# Antibody Fv mutations at the interface with a Nocardioides metal-sensing repressor

The target is a metal-sensing transcriptional repressor from Nocardioides, possibly a single domain of it.

Target sequence: MELQSEDISAVILRMKRAHGHLASVISMLETGVDDESALTQLAAVNKAISRSGYALVFHALHVRSGDPVVDTDELKRIEKLFLSLA

Starting Fv, with heavy (HC) and light (LC) chains each numbered sequentially: VH: QVQLVQSGAEVKKPGASVKVSCKASGYLSDDDFINWVRQATGQGLEWMGGMNFEYGFAGYAQKFQGRVTMTTNTAISTAYMELSSLRSEDTAVYYCVREQFIEEGGGEYVLSDPWGQGTLVTVSS VL: QSVLTQPPSASGTPGQRVTISCSGSSSNGGLILMSWYQQLPGTAPKLLIYSNNRRASGVPDRFSGSKSGTSASLAIGGLQSEDEADYYCAAFDDNDPLRFVFGGGTRLTVL

Backbone model:
Amino acid sequence: MELQSEDISAVILRMKRAHGHLASVISMLETGVDDESALTQLAAVNKAISRSGYALVFHALHVRSGDPVVDTDELKRIEKLFLSLA
Amino acid sequence: QVQLVQSGAEVKKPGASVKVSCKASGYLSDDDFINWVRQATGQGLEWMGGMNFEYGFAGYAQKFQGRVTMTTNTAISTAYMELSSLRSEDTAVYYCVREQFIEEGGGEYVLSDPWGQGTLVTVSS
Amino acid sequence: QSVLTQPPSASGTPGQRVTISCSGSSSNGGLILMSWYQQLPGTAPKLLIYSNNRRASGVPDRFSGSKSGTSASLAIGGLQSEDEADYYCAAFDDNDPLRFVFGGGTRLTVL
Repeated sequence: MELQSEDISAVILRMKRAHGHLASVISMLETGVDDESALTQLAAVNKAISRSGYALVFHALHVRSGDPVVDTDELKRIEKLFLSLA
Repeated sequence: QVQLVQSGAEVKKPGASVKVSCKASGYLSDDDFINWVRQATGQGLEWMGGMNFEYGFAGYAQKFQGRVTMTTNTAISTAYMELSSLRSEDTAVYYCVREQFIEEGGGEYVLSDPWGQGTLVTVSS
Repeated sequence: QSVLTQPPSASGTPGQRVTISCSGSSSNGGLILMSWYQQLPGTAPKLLIYSNNRRASGVPDRFSGSKSGTSASLAIGGLQSEDEADYYCAAFDDNDPLRFVFGGGTRLTVL
């Protein structure tokens, strides 16, 4: 089953979309759009970034679970990173 | 199940504007985009732009930049596409289509079903 | 920006396997996530394949997608007369994924 390479492309695409949304929020602030509207958009960007981070962690774990040699220190570092996204 | 129902056919003169509506029945996620795709008779599909339905941020095809405006009214679950400075070559069927986030395989955005039924816009003098 | 190139036509006879190619450019070496759409005459397009090789719900397994680099293929096995349609590849731009592009389309004729 070869899902890992396609999965990272999807994660990258999701991150690029969050980046574009953030650029839009910055533009709203530069043009003096209502603060409450900008904060609502920023909350959505934050959610999209977190989802991208979870997808990246999932990808990292999935790639390593197919490896016959398990590095427990590496898995612990990934777990720590996952918890920092929460 | 989401269904997209578009406004009826329009006849316009060159230089005018047209605004096509696309009403969603059913629930749209805050990740969903409504995209607009047009097709002239005997021609291929042409993506015009897409807008996040809930938050209203958008991407536009370079060809239509400056002429197309997309908006949403979430209170009535409706997306709009307005094309200005119409020309005869803008005669086409205009579709709205849902872009959804599909979770399988780590997640990705896809222009999926449903498509709207299409709105014929005829530009003639 | 991104351009997806398809042959304008393809043909086959019932029972054959036909492939339709789609070539994209990638200026940054990024991966392309290709989708494929079927359009029967007088109807809206229908999603067949997404994520290069995943079939949409309800699509028969005789339809399959594959990708190598920036090139993709749609394969139709066990060709049937009902497969006569226009086929489009499509993808989000790998540099600006708020932008989407369709290929020029391939008219498949079943002889």

All structures and binding effects here are model predictions, and experiments might show otherwise.

## CDR-H2 and the CDR3 loops

The first mutant combines HC Phe57Tyr and LC Phe92Asn, replacing rings that rest on target His21 and Leu13, respectively. It is predicted to bind less avidly than the starting design, which remains the incumbent, or best design so far. No reliable pose emerges. Putting a polar amide beside target Leu13 is a plausible cost, although the two mutations cannot be separated.

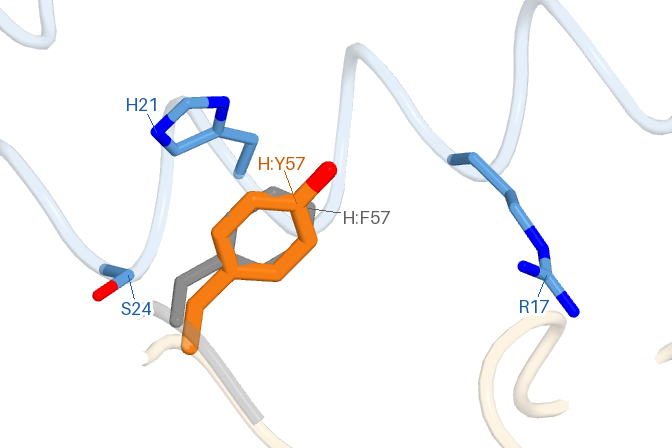
HC Phe57Tyr near target Arg17, His21 and Ser24, with the old side chain gray, the new one orange and target residues blue. Dashes in these pictures mark polar contacts in a single prediction; the text counts only contacts that most of the models share.

HC Gly107Ile adds a side chain where glycine only grazes target Ala10 and Arg14, while LC Leu98Tyr replaces a leucine lying against target Arg17. The pair yields a far tighter predicted binder and becomes the incumbent. The pose shifts: HC Ile107 meets target Asp7 and His62, and the HC Gly105 backbone hydrogen-bonds to that histidine. LC Tyr98 keeps the Arg17 contact and adds a hydrogen bond to its backbone. HC Asp30 also gains a salt bridge to target Arg51. Either larger side chain may help seat the Fv.

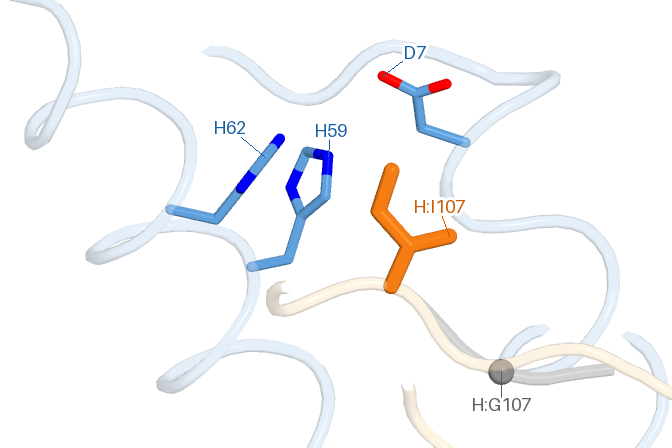
HC Gly107Ile near target Asp7, His59 and His62, with the old binder superposed on the new pose.

## CDR-H1 and CDR-H2 at the basic patch

HC Asp31Gly removes salt bridges to target Arg14 and Arg51. It accompanies HC Tyr55Lys, at a residue that touches target Ala44 and hydrogen-bonds through its backbone to Gln41. In simulations of the complex, this mutant is predicted to bind less favorably than the incumbent. HC Gly31 makes no lasting contact, and HC Lys55 keeps the tyrosine's contacts but brings positive charge close to target Lys47. Repulsion, lost attraction or both could be responsible.

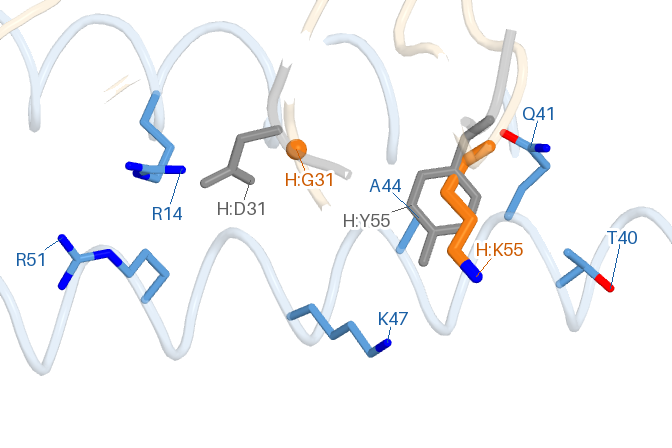
HC Tyr55Lys and Asp31Gly with target Arg14, Gln41, Ala44, Lys47 and Arg51.

HC Asp31Gly is next paired with LC Tyr98His, which alters the ring that lies on target Arg17 and bonds to its backbone. Predicted affinity is roughly maintained, and the incumbent stays. LC His98 preserves the packing without the hydrogen bond, while HC Gly31 just brushes target Arg51. The salt bridges thus appear dispensable, which points to HC Lys55 as the likelier liability in the preceding mutant.

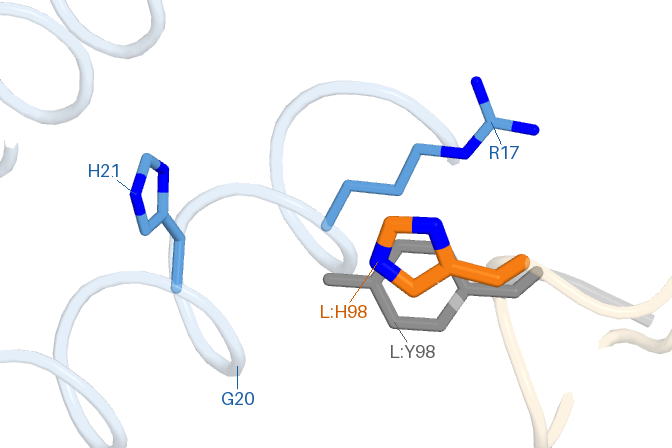
LC Tyr98His with target Arg17, Gly20 and His21.

HC Asp31Arg reverses the charge facing target Arg14 and Arg51, and HC Phe57Leu replaces the ring on target His21. The predicted result is poorer binding. HC Leu57 still reaches the histidine, but HC Arg31 sits close to both target arginines, and LC Tyr98 loses its hydrogen bond. Like-charge repulsion is the probable cause, suggesting that this patch tolerates losing an acid better than gaining a base.

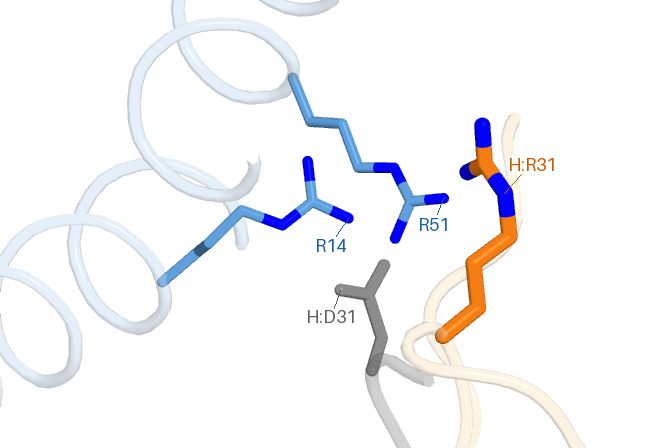
HC Asp31Arg with target Arg14 and Arg51.

## Aromatic contacts of CDR-H2 and CDR-L3

HC Tyr55Asn and LC Phe92Leu remove rings from beside target Ala44 and Leu13, respectively. This mutant is probably indistinguishable from the incumbent in modelled binding and is not retained. HC Asn55 keeps the Ala44 contact and the backbone bond to target Gln41, and LC Leu92 still meets Leu13. Neither site seems to require a ring, and leucine preserves the nonpolar character that asparagine removed at LC position 92.

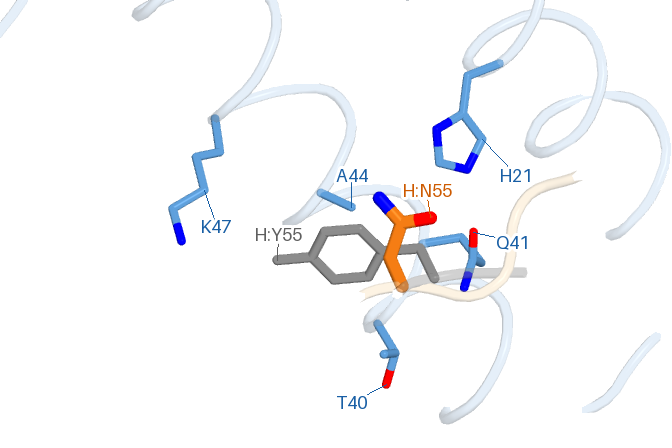
HC Tyr55Asn with target Thr40, Gln41, Ala44 and Lys47.

LC Asp94His replaces an acid that holds target Lys16 by a salt bridge and a backbone hydrogen bond. LC Tyr98Phe deletes the hydroxyl from the ring at target Arg17. With both, the Fv is expected to bind much as before, leaving the incumbent in place. LC His94 keeps the backbone bond and substitutes a hydrogen bond for the salt bridge. LC Phe98 retains only the packing, again implying that the tyrosine's hydrogen bond contributes little.

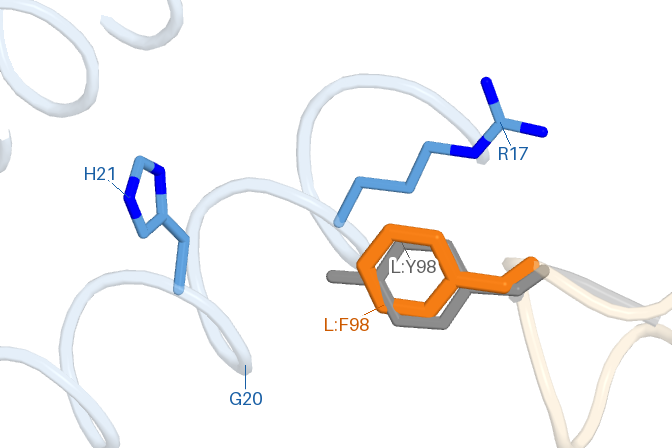
LC Tyr98Phe with target Arg17, Gly20 and His21.

HC Phe57Gln changes the contact with target His21, while HC Glu108Met neutralizes a residue that touches target Ala10 and Val11 and forms a salt bridge with Arg14. Together they yield a predicted binder equivalent to the incumbent, which stands. HC Gln57 stays against the histidine, and HC Met108 lies along the same target residues as the glutamate. Nonpolar contact with the arginine's long side chain may compensate for the lost charge pairing.

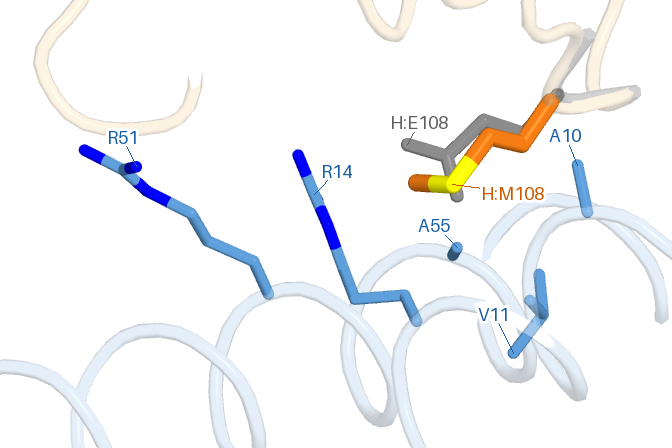
HC Glu108Met with target Ala10, Val11, Arg14, Arg51 and Ala55.

## CDR-H3 and its neighbors

HC Asp30Tyr replaces the acid bridging target Lys47 and Arg51, and HC Ile107Asn replaces the side chain against target Asp7 and His62. The simulated mutant is expected to bind about as favorably as the incumbent and is set aside. HC Tyr30 leans on Lys47, HC Asn107 hydrogen-bonds to target His59, and HC Asp31 loses its bridge to Arg51. The new contacts seem to balance the lost ones, so HC position 107 need not be hydrophobic.

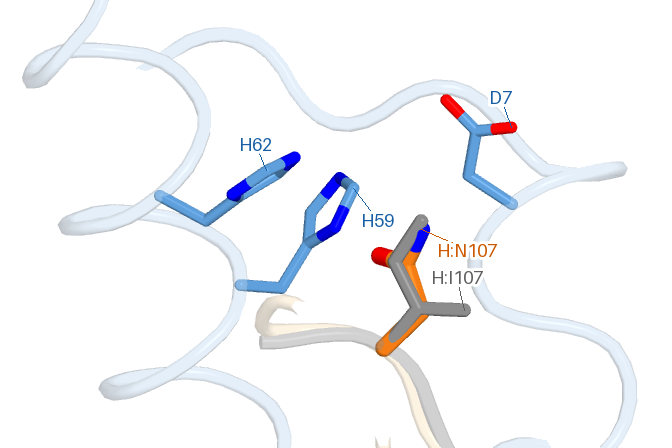
HC Ile107Asn with target Asp7, His59 and His62.

HC Phe101Ser removes the ring covering target Ala10 and Arg14, and HC Ile107Met alters the contact with target Asp7 and His62. Computed affinity decreases relative to the incumbent. HC Ser101 hardly reaches Arg14, and HC Met107 lies against target Ala55 instead. The backbone bonds from HC Gly105 to target His62 and from HC Gly106 to target His59 both disappear. Either mutation could be unseating the loop.

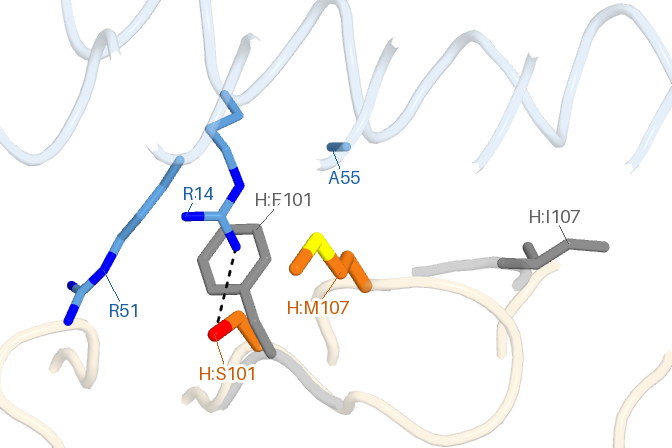
HC Ile107Met and Phe101Ser near target Arg14, Arg51 and Ala55, with the old binder superposed on the new pose.

HC Ile107Ser and LC Tyr98Gly shrink the residues touching target Asp7 and His62 and target Arg17, respectively. The prediction is much poorer binding, with no dependable placement of the Fv. These are the positions whose joint enlargement produced the incumbent, so side-chain bulk at one or both probably supports the pose.

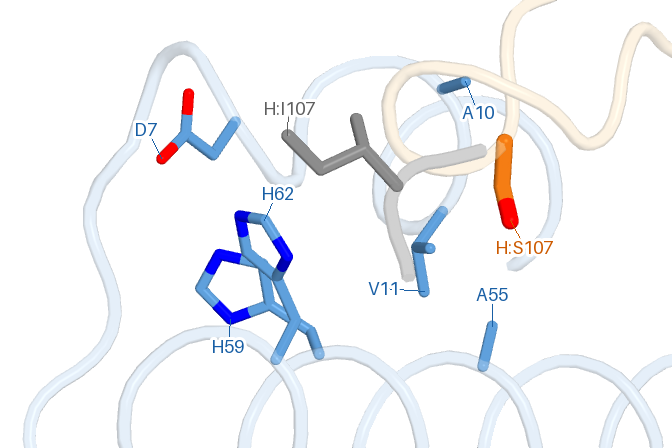
HC Ile107Ser near target Asp7, His59 and His62, with the mutant superposed on the earlier design's pose.

HC Asp31Tyr replaces the acid paired with target Arg14 and Arg51, and HC Phe101Leu replaces the ring on target Ala10 and Arg14. Modelled binding is probably no different from that of the incumbent, which is kept. HC Tyr31 spreads across target Arg14, Lys47 and Arg51, while HC Leu101 contacts Arg51 and HC Glu108 gains a salt bridge to it. Nonpolar surface against these basic side chains apparently offsets the contacts given up.

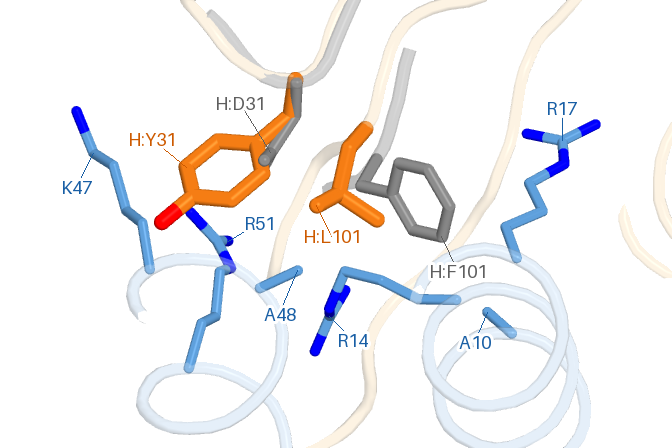
HC Asp31Tyr and Phe101Leu with target Ala10, Arg14, Lys47 and Arg51.

HC Phe57Thr and Phe101Asp put small polar residues in place of the rings on target His21 and on target Ala10 and Arg14. This mutant is predicted to bind far less avidly than the incumbent. HC Thr57 still touches His21 and HC Asp101 forms a salt bridge with Arg14, but CDR-H3 loses its backbone bonds to target His59 and His62, along with the Asp7 contact. The resemblance to the HC Ser101 mutant suggests that this position needs hydrophobic bulk more than a complementary charge.

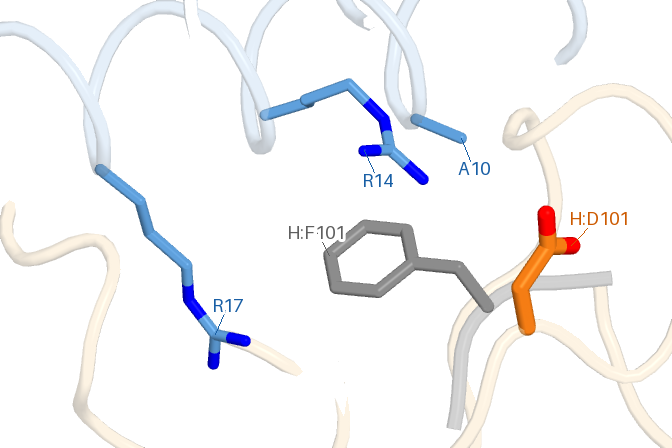
HC Phe101Asp with target Ala10, Arg14 and Arg17.

HC Phe101Trp enlarges the ring on target Ala10 and Arg14, while LC Ile32Val shortens a residue that only skims target Ser9. The combination yields a tighter predicted binder and becomes the incumbent. HC Trp101 keeps the phenylalanine's contacts and extends to target Leu13, whereas LC Val32 has no persistent partner. The gain comes despite LC Tyr98 losing its hydrogen bond and HC Ile107 leaving target His62. The broad indole is the likelier contributor, though it is not tested alone.

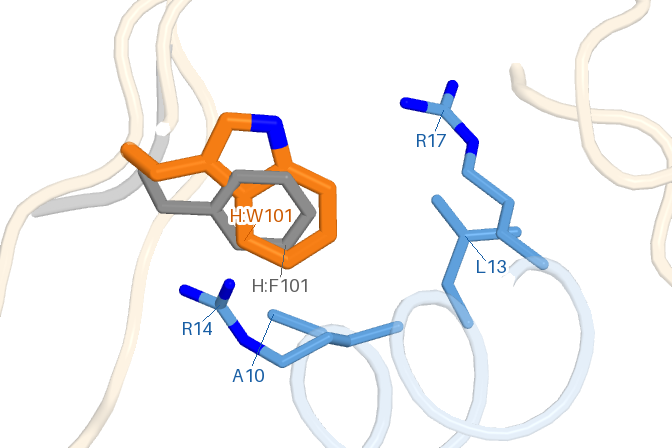
HC Phe101Trp with target Ala10, Leu13, Arg14 and Arg17.

## The rim of the interface

HC Tyr55Leu changes a residue that contacts target Gln41 and Ala44 and now also hydrogen-bonds to Lys47. HC Tyr109Arg changes one in marginal contact with target Ala10. In simulations, the mutant is computed to bind far less favorably than the incumbent and finds no trustworthy pose, so contacts offer no explanation. Since asparagine was tolerated at HC position 55, the added positive charge facing a basic surface is a suspect, as is disturbed packing within CDR-H3.

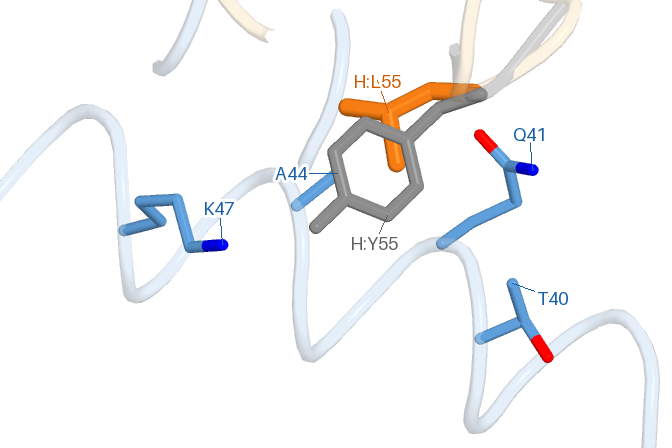
HC Tyr55Leu near target Thr40, Gln41, Ala44 and Lys47, with the mutant superposed on the earlier design's pose.

HC Phe57Asp replaces the ring on target His21, and LC Asn52Ile changes a residue at the edge of target Glu6. Predicted affinity holds about level, and the incumbent is unchanged. HC Asp57 still lies against the histidine and LC Ile52 remains peripheral, while framework residue LC Lys67 gains a salt bridge to Glu6. The apparent tolerance of HC position 57 further implicates HC Asp101, more than HC Thr57, in their earlier joint loss.

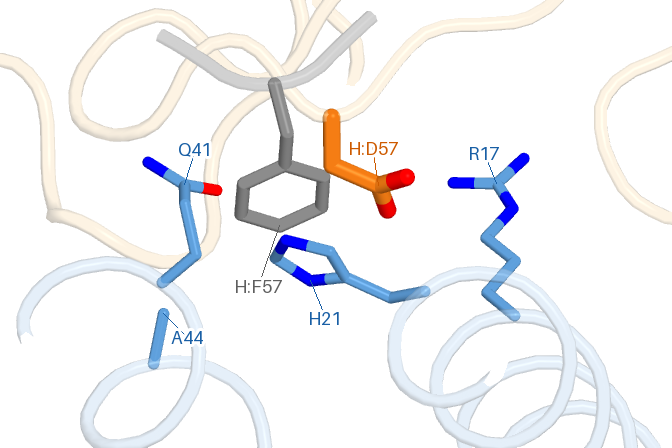
HC Phe57Asp with target Arg17, His21, Gln41 and Ala44.

HC Asp30Trp and LC Asp94Leu remove acids that form salt bridges with target Lys47 and Arg51 and with target Lys16, respectively. The predicted outcome is improved binding, and the mutant becomes the incumbent. HC Trp30 lies across target Lys47, Ala48 and Arg51. LC Leu94 nestles against target Ile12, Leu13 and Lys16 and keeps the backbone bond to the lysine. Burying nonpolar surface probably repays more than the exposed salt bridges did, although each mutation's share is unknown.

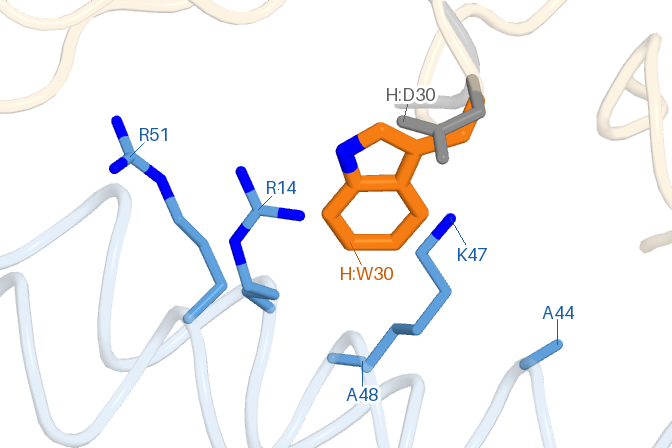
HC Asp30Trp with target Arg14, Ala44, Lys47, Ala48 and Arg51.

## What the predictions favor

This last incumbent is the best design overall, predicted to bind far better than the start and with a confidently modelled interface. It carries HC Asp30Trp, Phe101Trp and Gly107Ile together with LC Ile32Val, Asp94Leu and Leu98Tyr.

Final Fv sequence: VH: QVQLVQSGAEVKKPGASVKVSCKASGYLSWDDFINWVRQATGQGLEWMGGMNFEYGFAGYAQKFQGRVTMTTNTAISTAYMELSSLRSEDTAVYYCVREQWIEEGGIEYVLSDPWGQGTLVTVSS VL: QSVLTQPPSASGTPGQRVTISCSGSSSNGGLVLMSWYQQLPGTAPKLLIYSNNRRASGVPDRFSGSKSGTSASLAIGGLQSEDEADYYCAAFDLNDPYRFVFGGGTRLTVL

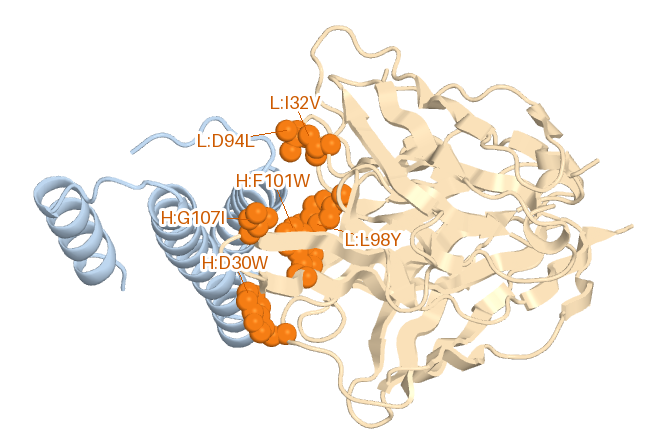
The final complex, with the target pale blue, the binder pale orange and side chains that differ from the start as orange spheres.

The predictions favor broad nonpolar contact along the target helix from Ser9 to Arg17. HC position 101 needs a large hydrophobic residue, with tryptophan in the best design. LC position 98 suits a ring against target Arg17, and LC positions 92 and 94 suit nonpolar side chains near target Leu13. On either flank, HC Trp30 covers target Lys47 to Arg51, and isoleucine or asparagine at HC position 107 accompanies a loop held against target His59 or His62.

Although the surface is basic, the acids at HC positions 30, 31 and 108 and LC position 94 are replaceable. The salt bridge from HC Glu99 to target Arg17 is present in both the starting and final designs but is untested. HC position 57 appears permissive. The predictions argue against new positive charge near target Arg14, Lys47 and Arg51, against small polar residues at HC position 101, and against shrinking HC position 107 and LC position 98 together.